# Reading an antibody interface on the *Vibrio parahaemolyticus* nucleotidyltransferase domain-containing protein

Target, nucleotidyltransferase domain-containing protein: MEMEKLNLDHLPLQKALVESAYNAFVNEENVIAAVLLGSLSSGKGDRVSDADVVVFTKNNFHKNAEPCFAQSEANREIFYRLEGDHNEMAHFKKYIFNDLTSAEIHCLDLSEPFKLSKPFIILFDKDEFIN
Starting binder, an antibody Fv with heavy chain (HC) and light chain (LC): VH: QVQLQQSDAELVKPGASVKISCKASGYTFTVYSMHWAKQKPEQGLEWIGYINTNNGDTKYNEKFKGKATLTADKSSSTAYMQLNSLTSEDSAVYFCKRSRIRHWGQGTTLTVSS VL: DIQMTQSPASLSVSVGETVTITCRASENVGILLAWYQQKQGKSPQLLVYAGSKLADGVPSRFSGSGSGTQYSLKINSLQSEDFGSYYCQHAYTSPYTFGGGTRLEIK

A model of the two together, with the target as the first chain:
């Protein structure tokens, strides 16, 4: 698990957002892997950096992930939430919270091919698809 | 290193039950589902089902509902498959595997003979 | 249920030849397709996953290709240790069915 290699101790609010996303998805049977993108993944993050997470799913779980999103939102006041689809196999939610932190969670179904561009950090990868 | 150690071969009579174990080591047991497959001699593989080792939820191939019961014990990192009402059609090698595609146990041979 | 149709069922070939084994899925399984090698009396071993990625330690003479419903495993310059049985399996939705297998025999 690469989360231990991601040093966010200096950014406790962003660390909490990433951990919330991890915990919301990691134990779901139809969730295979998750990665962190953007400045937080490269070590160049700051207190306004977005927690940008991609979750890889199967069995159309991207369309049925509302309980996971609800868990990741728990105990947070949402100032703004946007959700939608990039295509039939990709669903996302974007957030600005009242503490002015922000997050994006993208669920991409593995029925479609994917390509990841570095930098990214693997949060979990159950079938070693990303490695 | 991931290891899945299955229980020893069994020779049993028709109508009996058997419980095959699969002890996991080298990884966090509760993160990965445990899957089971059946292979009769000189025949292909059949997927039996899985157990979510974190919460105990199961999913079965319809063919094996009522035949197989999957359980897991977190404290010992061990998954189990119980096969009931055995017939000669249940004679096979049974494999556990971590998750959908990786890391197979060594197999447990079950022989059901009258 | 998604059916996996694997061909050929058996094949007798000489060392040094190139072999191609195919799997057709009855529905789209995306990249969630794996190939296994099984030696007689042993458990299956992963060769290829995610359609085309080689598992650790697998020789580069093995390659996988395909997506959607059509998949192939290719073995270039066959070696004597490559004989045995080969299976595909999809991992998209339960039941996670296997192909019927291909028995590869050294001529």
């Amino acid at each position: 698990m690469e989360m231990e290699k991601l040093n966010l101790d200096h950014l406790p609010l962003q660390k909490a957002l990433v951990e919330s996303a991890y915990n919301a998805f990691v134990n779901e049977e139809n969730v295979i892997a998750a990665v962190l993108l953007g400045s937080l993944s490269s070590g160049k993050g700051d207190r306004v950096s977005d927690a940008d997470v991609v979750v890889f799913t199967k069995n159309n779980f991207h369309k049925n992930a509302e309980p996971c999103f609800a868990q990741s939102e728990a105990n947070r006041e949402i100032f703004y939430r946007l959700e939608g689809d990039h295509n039939e196999m990709a669903h996302f939610k974007k957030y600005i919270f009242n503490d002015l932190t922000s997050a994006e969670i993208h669920c991409l179904d593995l029925s479609e091919p994917f390509k990841l561009s570095k930098p990214f950090i693997i949060l979990f990868d159950k079938d070693e698809f990303i490695n | 290193q991931v290891q899945l150690q299955q229980s020893d071969a069994e020779l049993v009579k028709p109508g009996a039950s058997v419980k095959i174990s699969c002890k996991a080591s080298g990884y966090t047991f509760t993160v990965y589902s445990m899957h089971w497959a059946k292979q009769k001699p000189e025949q292909g593989l059949e997927w039996i089902g899985y157990i979510n080792t974190n919460n105990g939820d199961t999913k079965y191939n319809e063919k094996f509902k009522g035949k197989a019961t999957l359980t897991a014990d977190k404290s010992s990192s061990t998954a189990y498959m119980q096969l009931n009402s055995l017939t000669s059609e249940d004679s096979a090698v049974y494999f556990c595997k971590r998750s959908r595609i990786r890391h197979w146990g060594q197999g447990t041979t079950l022989t059901v003979s009258s | 249920d998604i059916q996996m149709t694997q061909s050929p069922a058996s094949l007798s070939v000489s060392v040094g030849e190139t072999v191609t084994i195919t799997c057709r899925a009855s529905e789209n399984v995306g990249i969630l397709l794996a190939w296994y090698q099984q030696k007689q009396g042993k458990s299956p071993q992963l060769l290829v996953y995610a359609g085309s990625k080689l598992a650790d330690g697998v020789p580069s003479r093995f390659s996988g290709s395909g997506s959607g419903t059509q998949y192939s495993l290719k073995i270039n310059s066959l070696q004597s240790e490559d004989f045995g049985s080969y299976y595909c399996q999809h991992a998209y939705t339960s039941p996670y069915t296997f192909g019927g297998g291909t028995r590869l025999e050294i001529k």

## The site

Residues marked HC or LC belong to the binder; unmarked residues belong to the target. Numbers run sequentially along each chain, not by an antibody scheme. The structures are modelled, and every effect on binding described here comes from a computed interface score, not from an experiment.

The site is built mostly from loops. It mixes acidic residues (E29, D109, E112, D127, E128), two lysines (K58, K126) and greasy patches (I32, L110, F114, F129). In the starting model, HC R100 in CDR-H3 forms salt bridges with E29 and D127 but also sits near K58, which has the same charge. HC I101 packs on D127 and F129, and HC S33 hydrogen-bonds to E29. On the light chain, L32 packs on K58, L110 and F129, while Y92 hydrogen-bonds to K58 through its backbone and to D109 through its side chain. Each step below is judged against the best design so far, the baseline.

## LC V29F/L32V

This step places two mutations in CDR-L1, V29F and L32V, and the pair ranks worse. The baseline stays. LC V29 has no steady target contact, whereas LC L32 packs on K58, L110 and F129. The variant's pose is too uncertain to show what replaces those contacts. Valine is smaller than leucine and may fill the greasy pocket less well, but the two mutations are not separated.

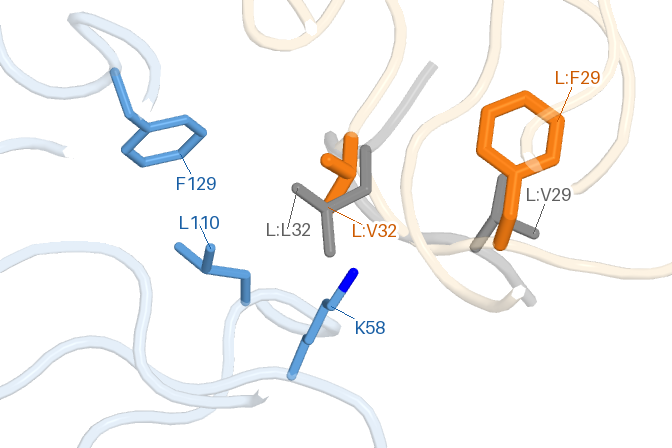
LC V29F/L32V near K58, L110 and F129, with the old side chains in gray, the new ones in orange and the target's residues in blue. Only one of the repeated predictions is pictured each time, with dashes for its possible hydrogen bonds; a bond that most other predictions lack is treated as absent in the text.

## LC L32I/Y92H

Here L32I in CDR-L1 joins Y92H in CDR-L3. The calculation disfavors the pair, and the baseline is kept. LC Y92 starts with a backbone hydrogen bond to K58, a side-chain hydrogen bond to D109, and packing on K58, N59 and S111. Histidine is smaller and may cover less of this surface. The model gives no reliable pose for the variant, so that remains a guess, and neither mutation can be singled out.

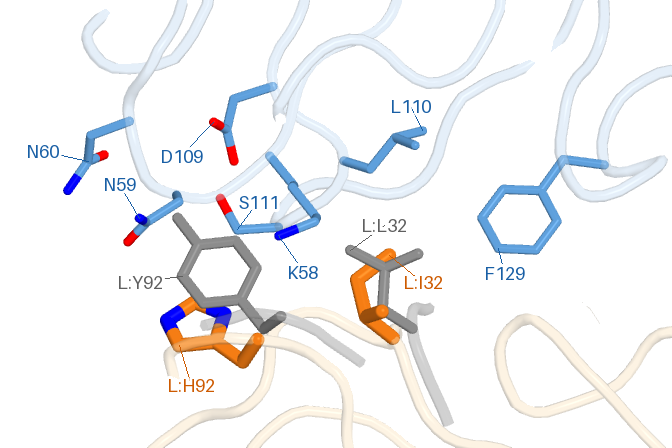
LC L32I/Y92H laid onto the earlier design's pose, near K58, N59, N60, D109, L110, S111 and F129.

## LC V29L

V29L is tested alone, and it ranks worse, leaving the baseline unchanged. Since LC V29 does not steadily touch the target, no lost contact explains the result, and the variant's placement is uncertain. One inference is that the larger side chain disturbs the loop that carries its neighbors.

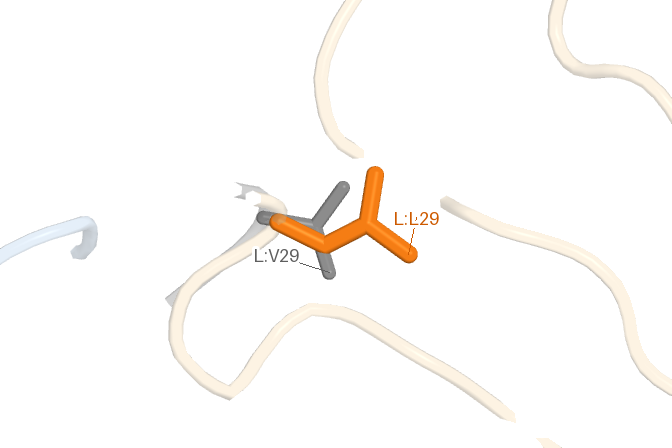
LC V29L in CDR-L1, where no target residue is close enough to be drawn.

## HC R100M

In the middle of CDR-H3, R100M swaps a long charged side chain for a long greasy one. Predicted affinity is much higher, and M100 enters the baseline. The salt bridges with E29 and D127 disappear, but so does the like charge beside K58. HC M100 packs on I32, K58 and F129, and its backbone hydrogen-bonds to D127. Greasy contact, free of repulsion from K58, probably suits this spot better than the arginine's charge.

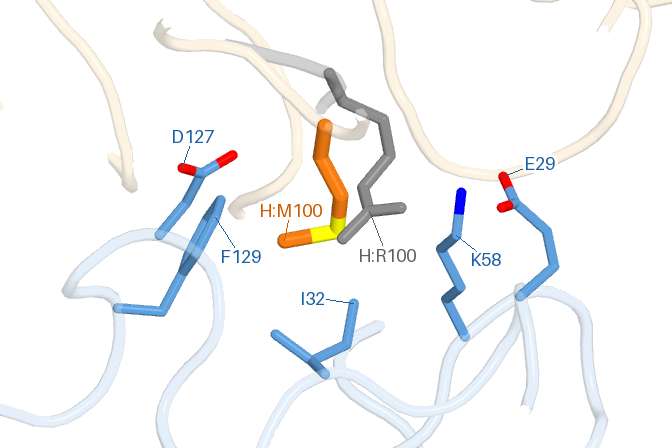
HC R100M near E29, I32, K58, D127 and F129.

## LC L32Q/Y49W

This step combines L32Q in CDR-L1 with Y49W in the framework. It ranks far worse, so neither mutation is kept. In the baseline, LC L32 packs on K58 and F129, and the side chain of LC Y49 hydrogen-bonds to the backbone of E128. The variant has no dependable pose. Polar glutamine is a likely poor match for a greasy contact, though the tryptophan may share the blame.

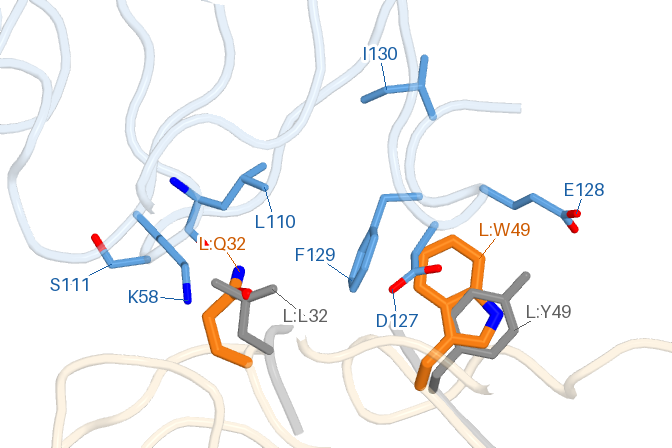
LC L32Q/Y49W laid onto the earlier design's pose, near K58, L110, S111, D127, E128, F129 and I130.

## LC G30S

G30S adds a small polar side chain to CDR-L1. The calculation finds it essentially neutral, and the baseline keeps glycine. LC G30 only grazes L110 and S111, and the serine does no more than brush S111. A few contacts shift elsewhere, including the loss of HC M100 packing on I32. The likely reading is that this position sits at the edge of the interface and has little influence.

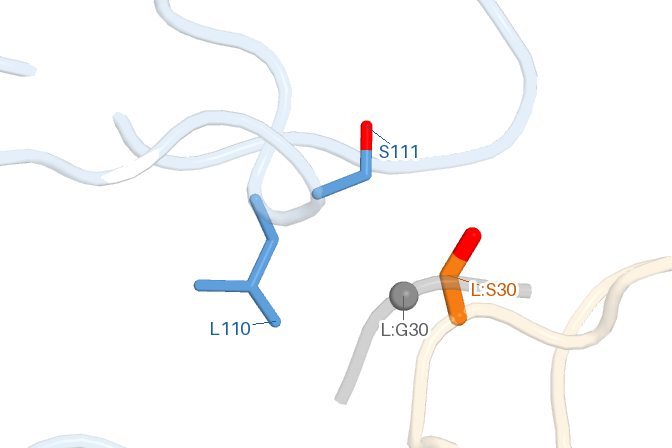
LC G30S near L110 and S111.

## LC I31M

I31M, next along CDR-L1, is favored by the calculation and joins the baseline. LC I31 packs on L110 alone. Methionine packs on L110, E112, P113 and F114, and its backbone pairs with that of L110. The longer, flexible greasy side chain probably covers more of this target loop.

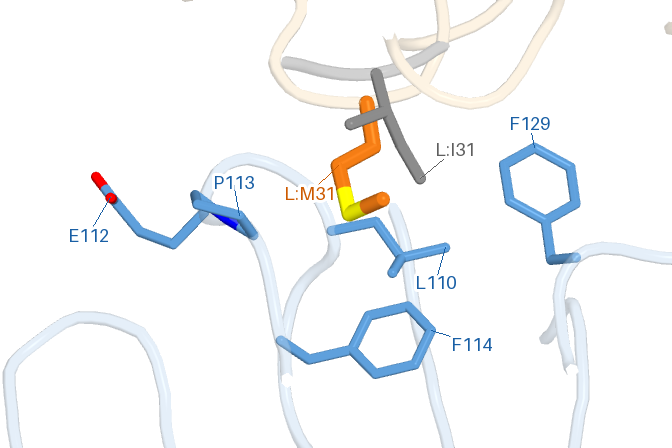
LC I31M near L110, E112, P113, F114 and F129.

## LC V29I/M31N

V29I and M31N together rank far worse, and the baseline keeps V29 and M31. LC position 29 has no steady target contact before or after. At position 31, asparagine loses the backbone pairing with L110 and all the packing on L110, E112, P113 and F114. A short polar side chain seems a poor substitute here, although V29I may add to the penalty.

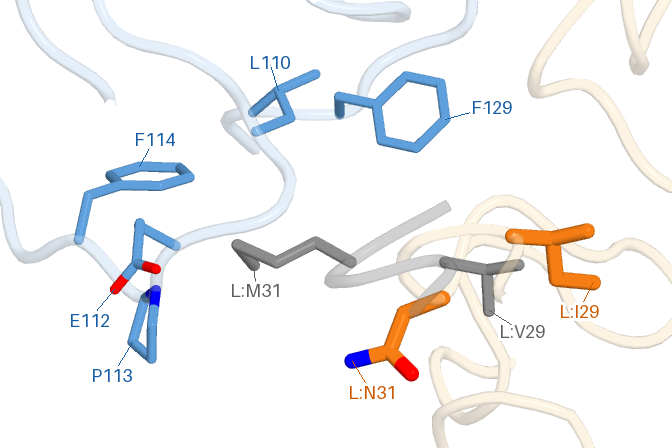
LC V29I/M31N near L110, E112, P113, F114 and F129.

## HC M100Y/LC N28K

This step pairs M100Y in CDR-H3 with N28K in CDR-L1. The pair ranks better, and both mutations are carried forward. HC M100, by now barely in contact with D127, gives way to a tyrosine that packs on I32, K58, K126 and D127. Its side chain hydrogen-bonds to K126 and to the backbones of E29 and V31. LC K28 forms a salt bridge with E112, where N28 only grazes S111. Both changes plausibly help, one through aromatic and polar contact and the other through opposite charge, but their shares are unknown.

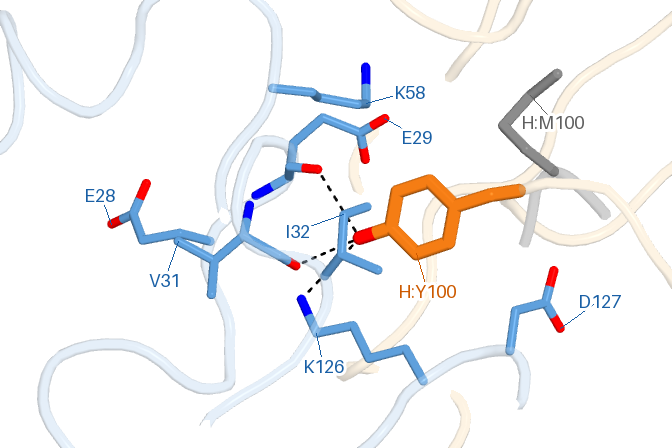
HC M100Y near E28, E29, V31, I32, K58, K126 and D127.

## HC Y100W/LC Y92P

Y100W and Y92P change one residue in each chain's third CDR. Predicted affinity drops sharply, and the baseline holds. HC W100 packs on K58 and F129 but loses the tyrosine's hydrogen bonds. LC P92 barely meets K58 and N59, and the hydrogen bonds of Y92 to K58, N59, N60 and D109 are gone. Both replacements lack the tyrosine hydroxyl, a likely part of the cost; the two effects cannot be divided.

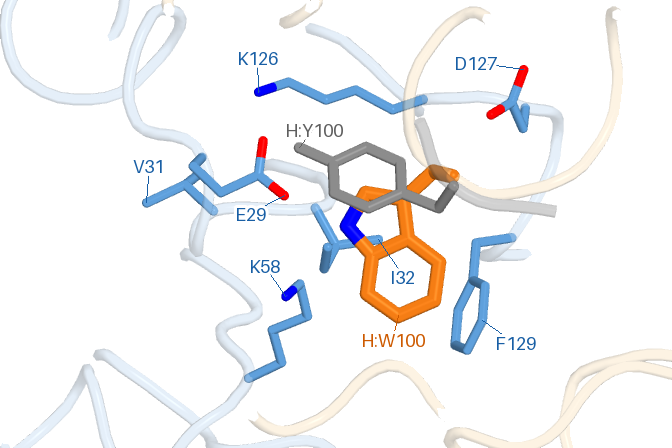
HC Y100W near E29, V31, I32, K58, K126, D127 and F129.

## HC N54Y/LC Y49K

N54Y lies in CDR-H2 and Y49K in the light-chain framework. Together they rank worse and are not kept. Locally the contacts look richer: HC Y54 packs on N27, and the side chain of LC K49 hydrogen-bonds to the backbones of E128 and N131. Meanwhile HC R102 and HC Y100 lose their packing on D127. These exchanges don't clearly explain the result.

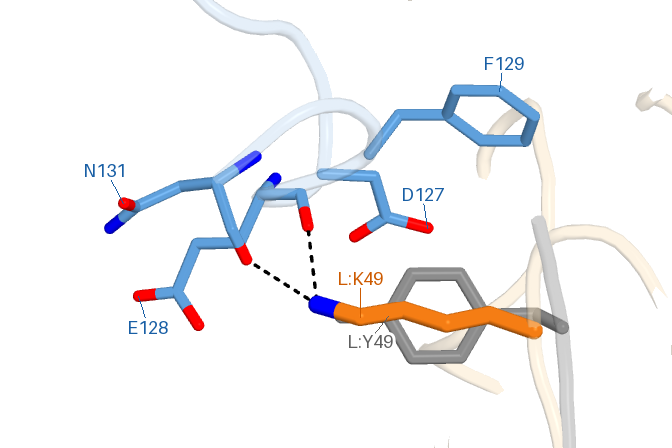
LC Y49K near D127, E128, F129 and N131.

## HC S33K

S33K, in CDR-H1, is strongly disfavored by the calculation, and serine stays in the baseline. HC S33 hydrogen-bonds to E29; lysine replaces this with a salt bridge and packing on the same residue. HC Y100, however, loses its side-chain hydrogen bond to the backbone of E29 and its packing on K58 and K126. The much larger lysine may crowd out this arrangement, so a gained salt bridge need not be a net gain.

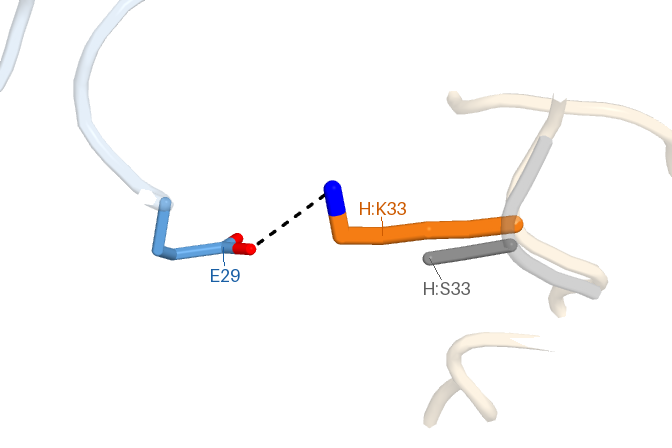
HC S33K near E29, with the old binder laid onto the new pose.

## HC S33P/LC A50V

S33P returns to the same CDR-H1 position, joined by A50V in CDR-L2. The pair ranks far worse, and the baseline is unchanged. HC P33 has no steady target contact, while LC V50 still packs on F129 as alanine does. Proline's side chain cannot form the serine's hydrogen bond to E29, which is a probable factor, but A50V is not cleared.

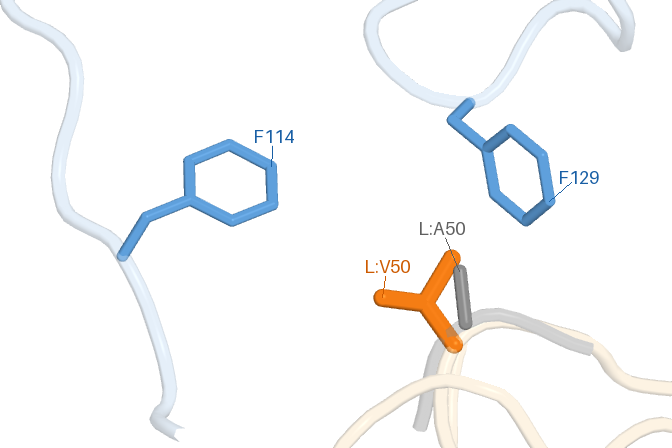
LC A50V near F114 and F129.

## HC Y32I/LC Y49F

Y32I in CDR-H1 and Y49F in the light-chain framework each remove a tyrosine hydroxyl. The pair ranks worse, and both tyrosines remain. HC I32 still packs on K126 but loses the side-chain hydrogen bond to its backbone. LC F49 packs on F129 but gives up the hydrogen bond to the backbone of E128. Losing these polar contacts probably matters, though the step cannot say which counts more.

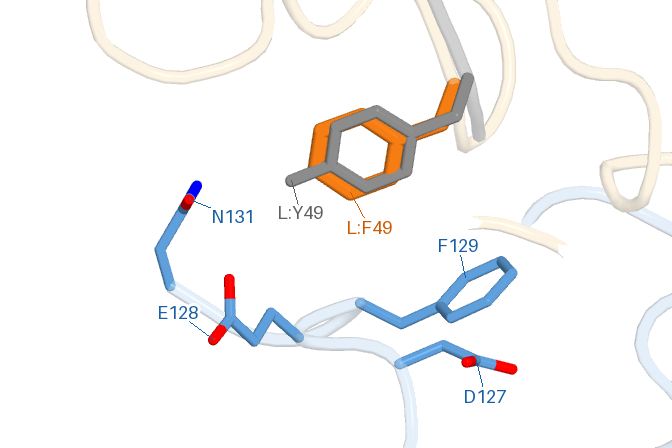
LC Y49F near D127, E128, F129 and N131.

## HC I101R

I101R puts a charged side chain into CDR-H3. Predicted affinity is far lower, and isoleucine is retained. HC I101 packs on F129 and hydrogen-bonds to D127 through its backbone; HC R101 keeps no steady target contact. The salt bridge between HC R98 and D127 is lost too. A charged side chain is probably a poor partner for greasy F129.

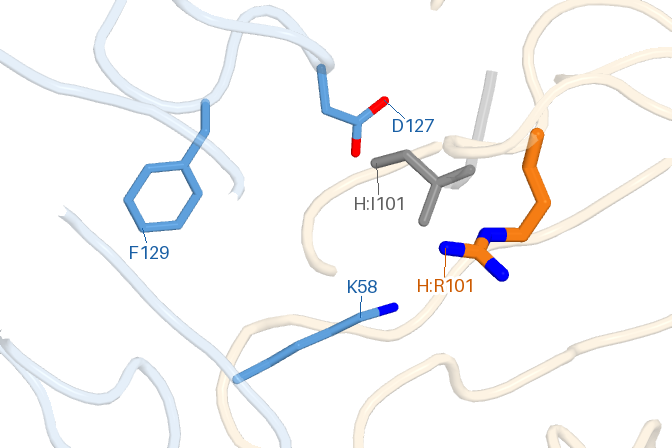
HC I101R near K58, D127 and F129.

## HC Y50H/LC Y96D

Y50H in CDR-H2 and Y96D in CDR-L3 rank better together, and both enter the baseline. Yet HC H50 only grazes E29, where tyrosine packs on it, and LC D96 has no steady contact in place of the tyrosine's hydrogen bond to K58. The contacts do not explain the improvement, and neither mutation is tested alone.

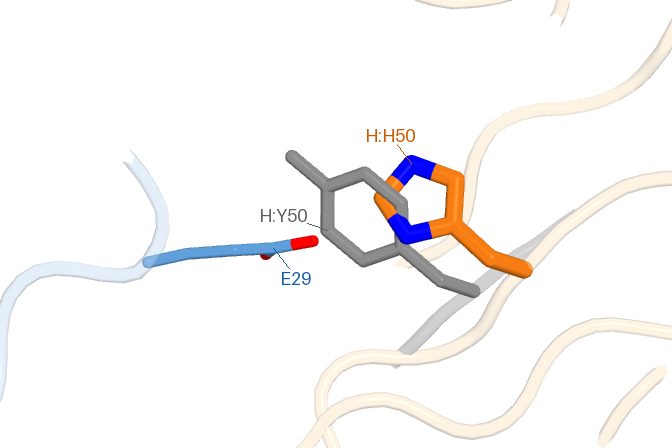
HC Y50H near E29.

## The resulting design

The last baseline is the best overall, and the calculation ranks it far better than the start. It carries HC Y50H and R100Y with LC N28K, I31M and Y96D.

Final design: VH: QVQLQQSDAELVKPGASVKISCKASGYTFTVYSMHWAKQKPEQGLEWIGHINTNNGDTKYNEKFKGKATLTADKSSSTAYMQLNSLTSEDSAVYFCKRSYIRHWGQGTTLTVSS VL: DIQMTQSPASLSVSVGETVTITCRASEKVGMLLAWYQQKQGKSPQLLVYAGSKLADGVPSRFSGSGSGTQYSLKINSLQSEDFGSYYCQHAYTSPDTFGGGTRLEIK

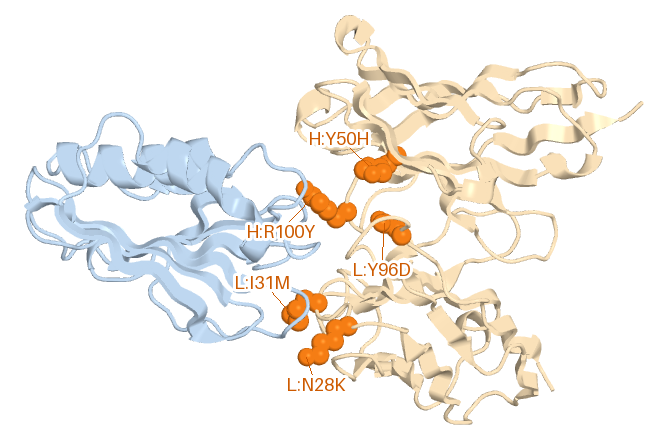
The whole final complex, with the target in pale blue, the binder in pale orange and the side chains that differ from the start as orange spheres.

## What this target wants from a binder

The predictions favor a CDR-H3 that is greasy or aromatic at its center. At HC 100, methionine clearly outranks arginine, and tyrosine ranks better still, though it arrives with LC N28K. Tryptophan is disfavored only alongside LC Y92P. HC I101 should stay greasy against F129, since arginine there is strongly disfavored on its own. HC S33 appears to need a small side chain that can hydrogen-bond to E29: lysine fails alone, and proline fails in a pair.

On the light chain, position 31 favors a long greasy side chain over L110, P113 and F114. Lysine at 28 offers a plausible partner for E112, but its own effect is not isolated. LC L32, Y49 and Y92 are best left alone: every replacement tried ranks worse, though always in company. LC V29 also tolerates change poorly despite having no target contact, as V29L shows by itself, while G30S makes little difference.

What to avoid, then, is positive charge beside K58 or F129 in CDR-H3, polar side chains in the greasy light-chain contacts, and any assumption that one new salt bridge repays a disturbed neighbor. The gain from HC Y50H with LC Y96D remains a prediction without a visible cause.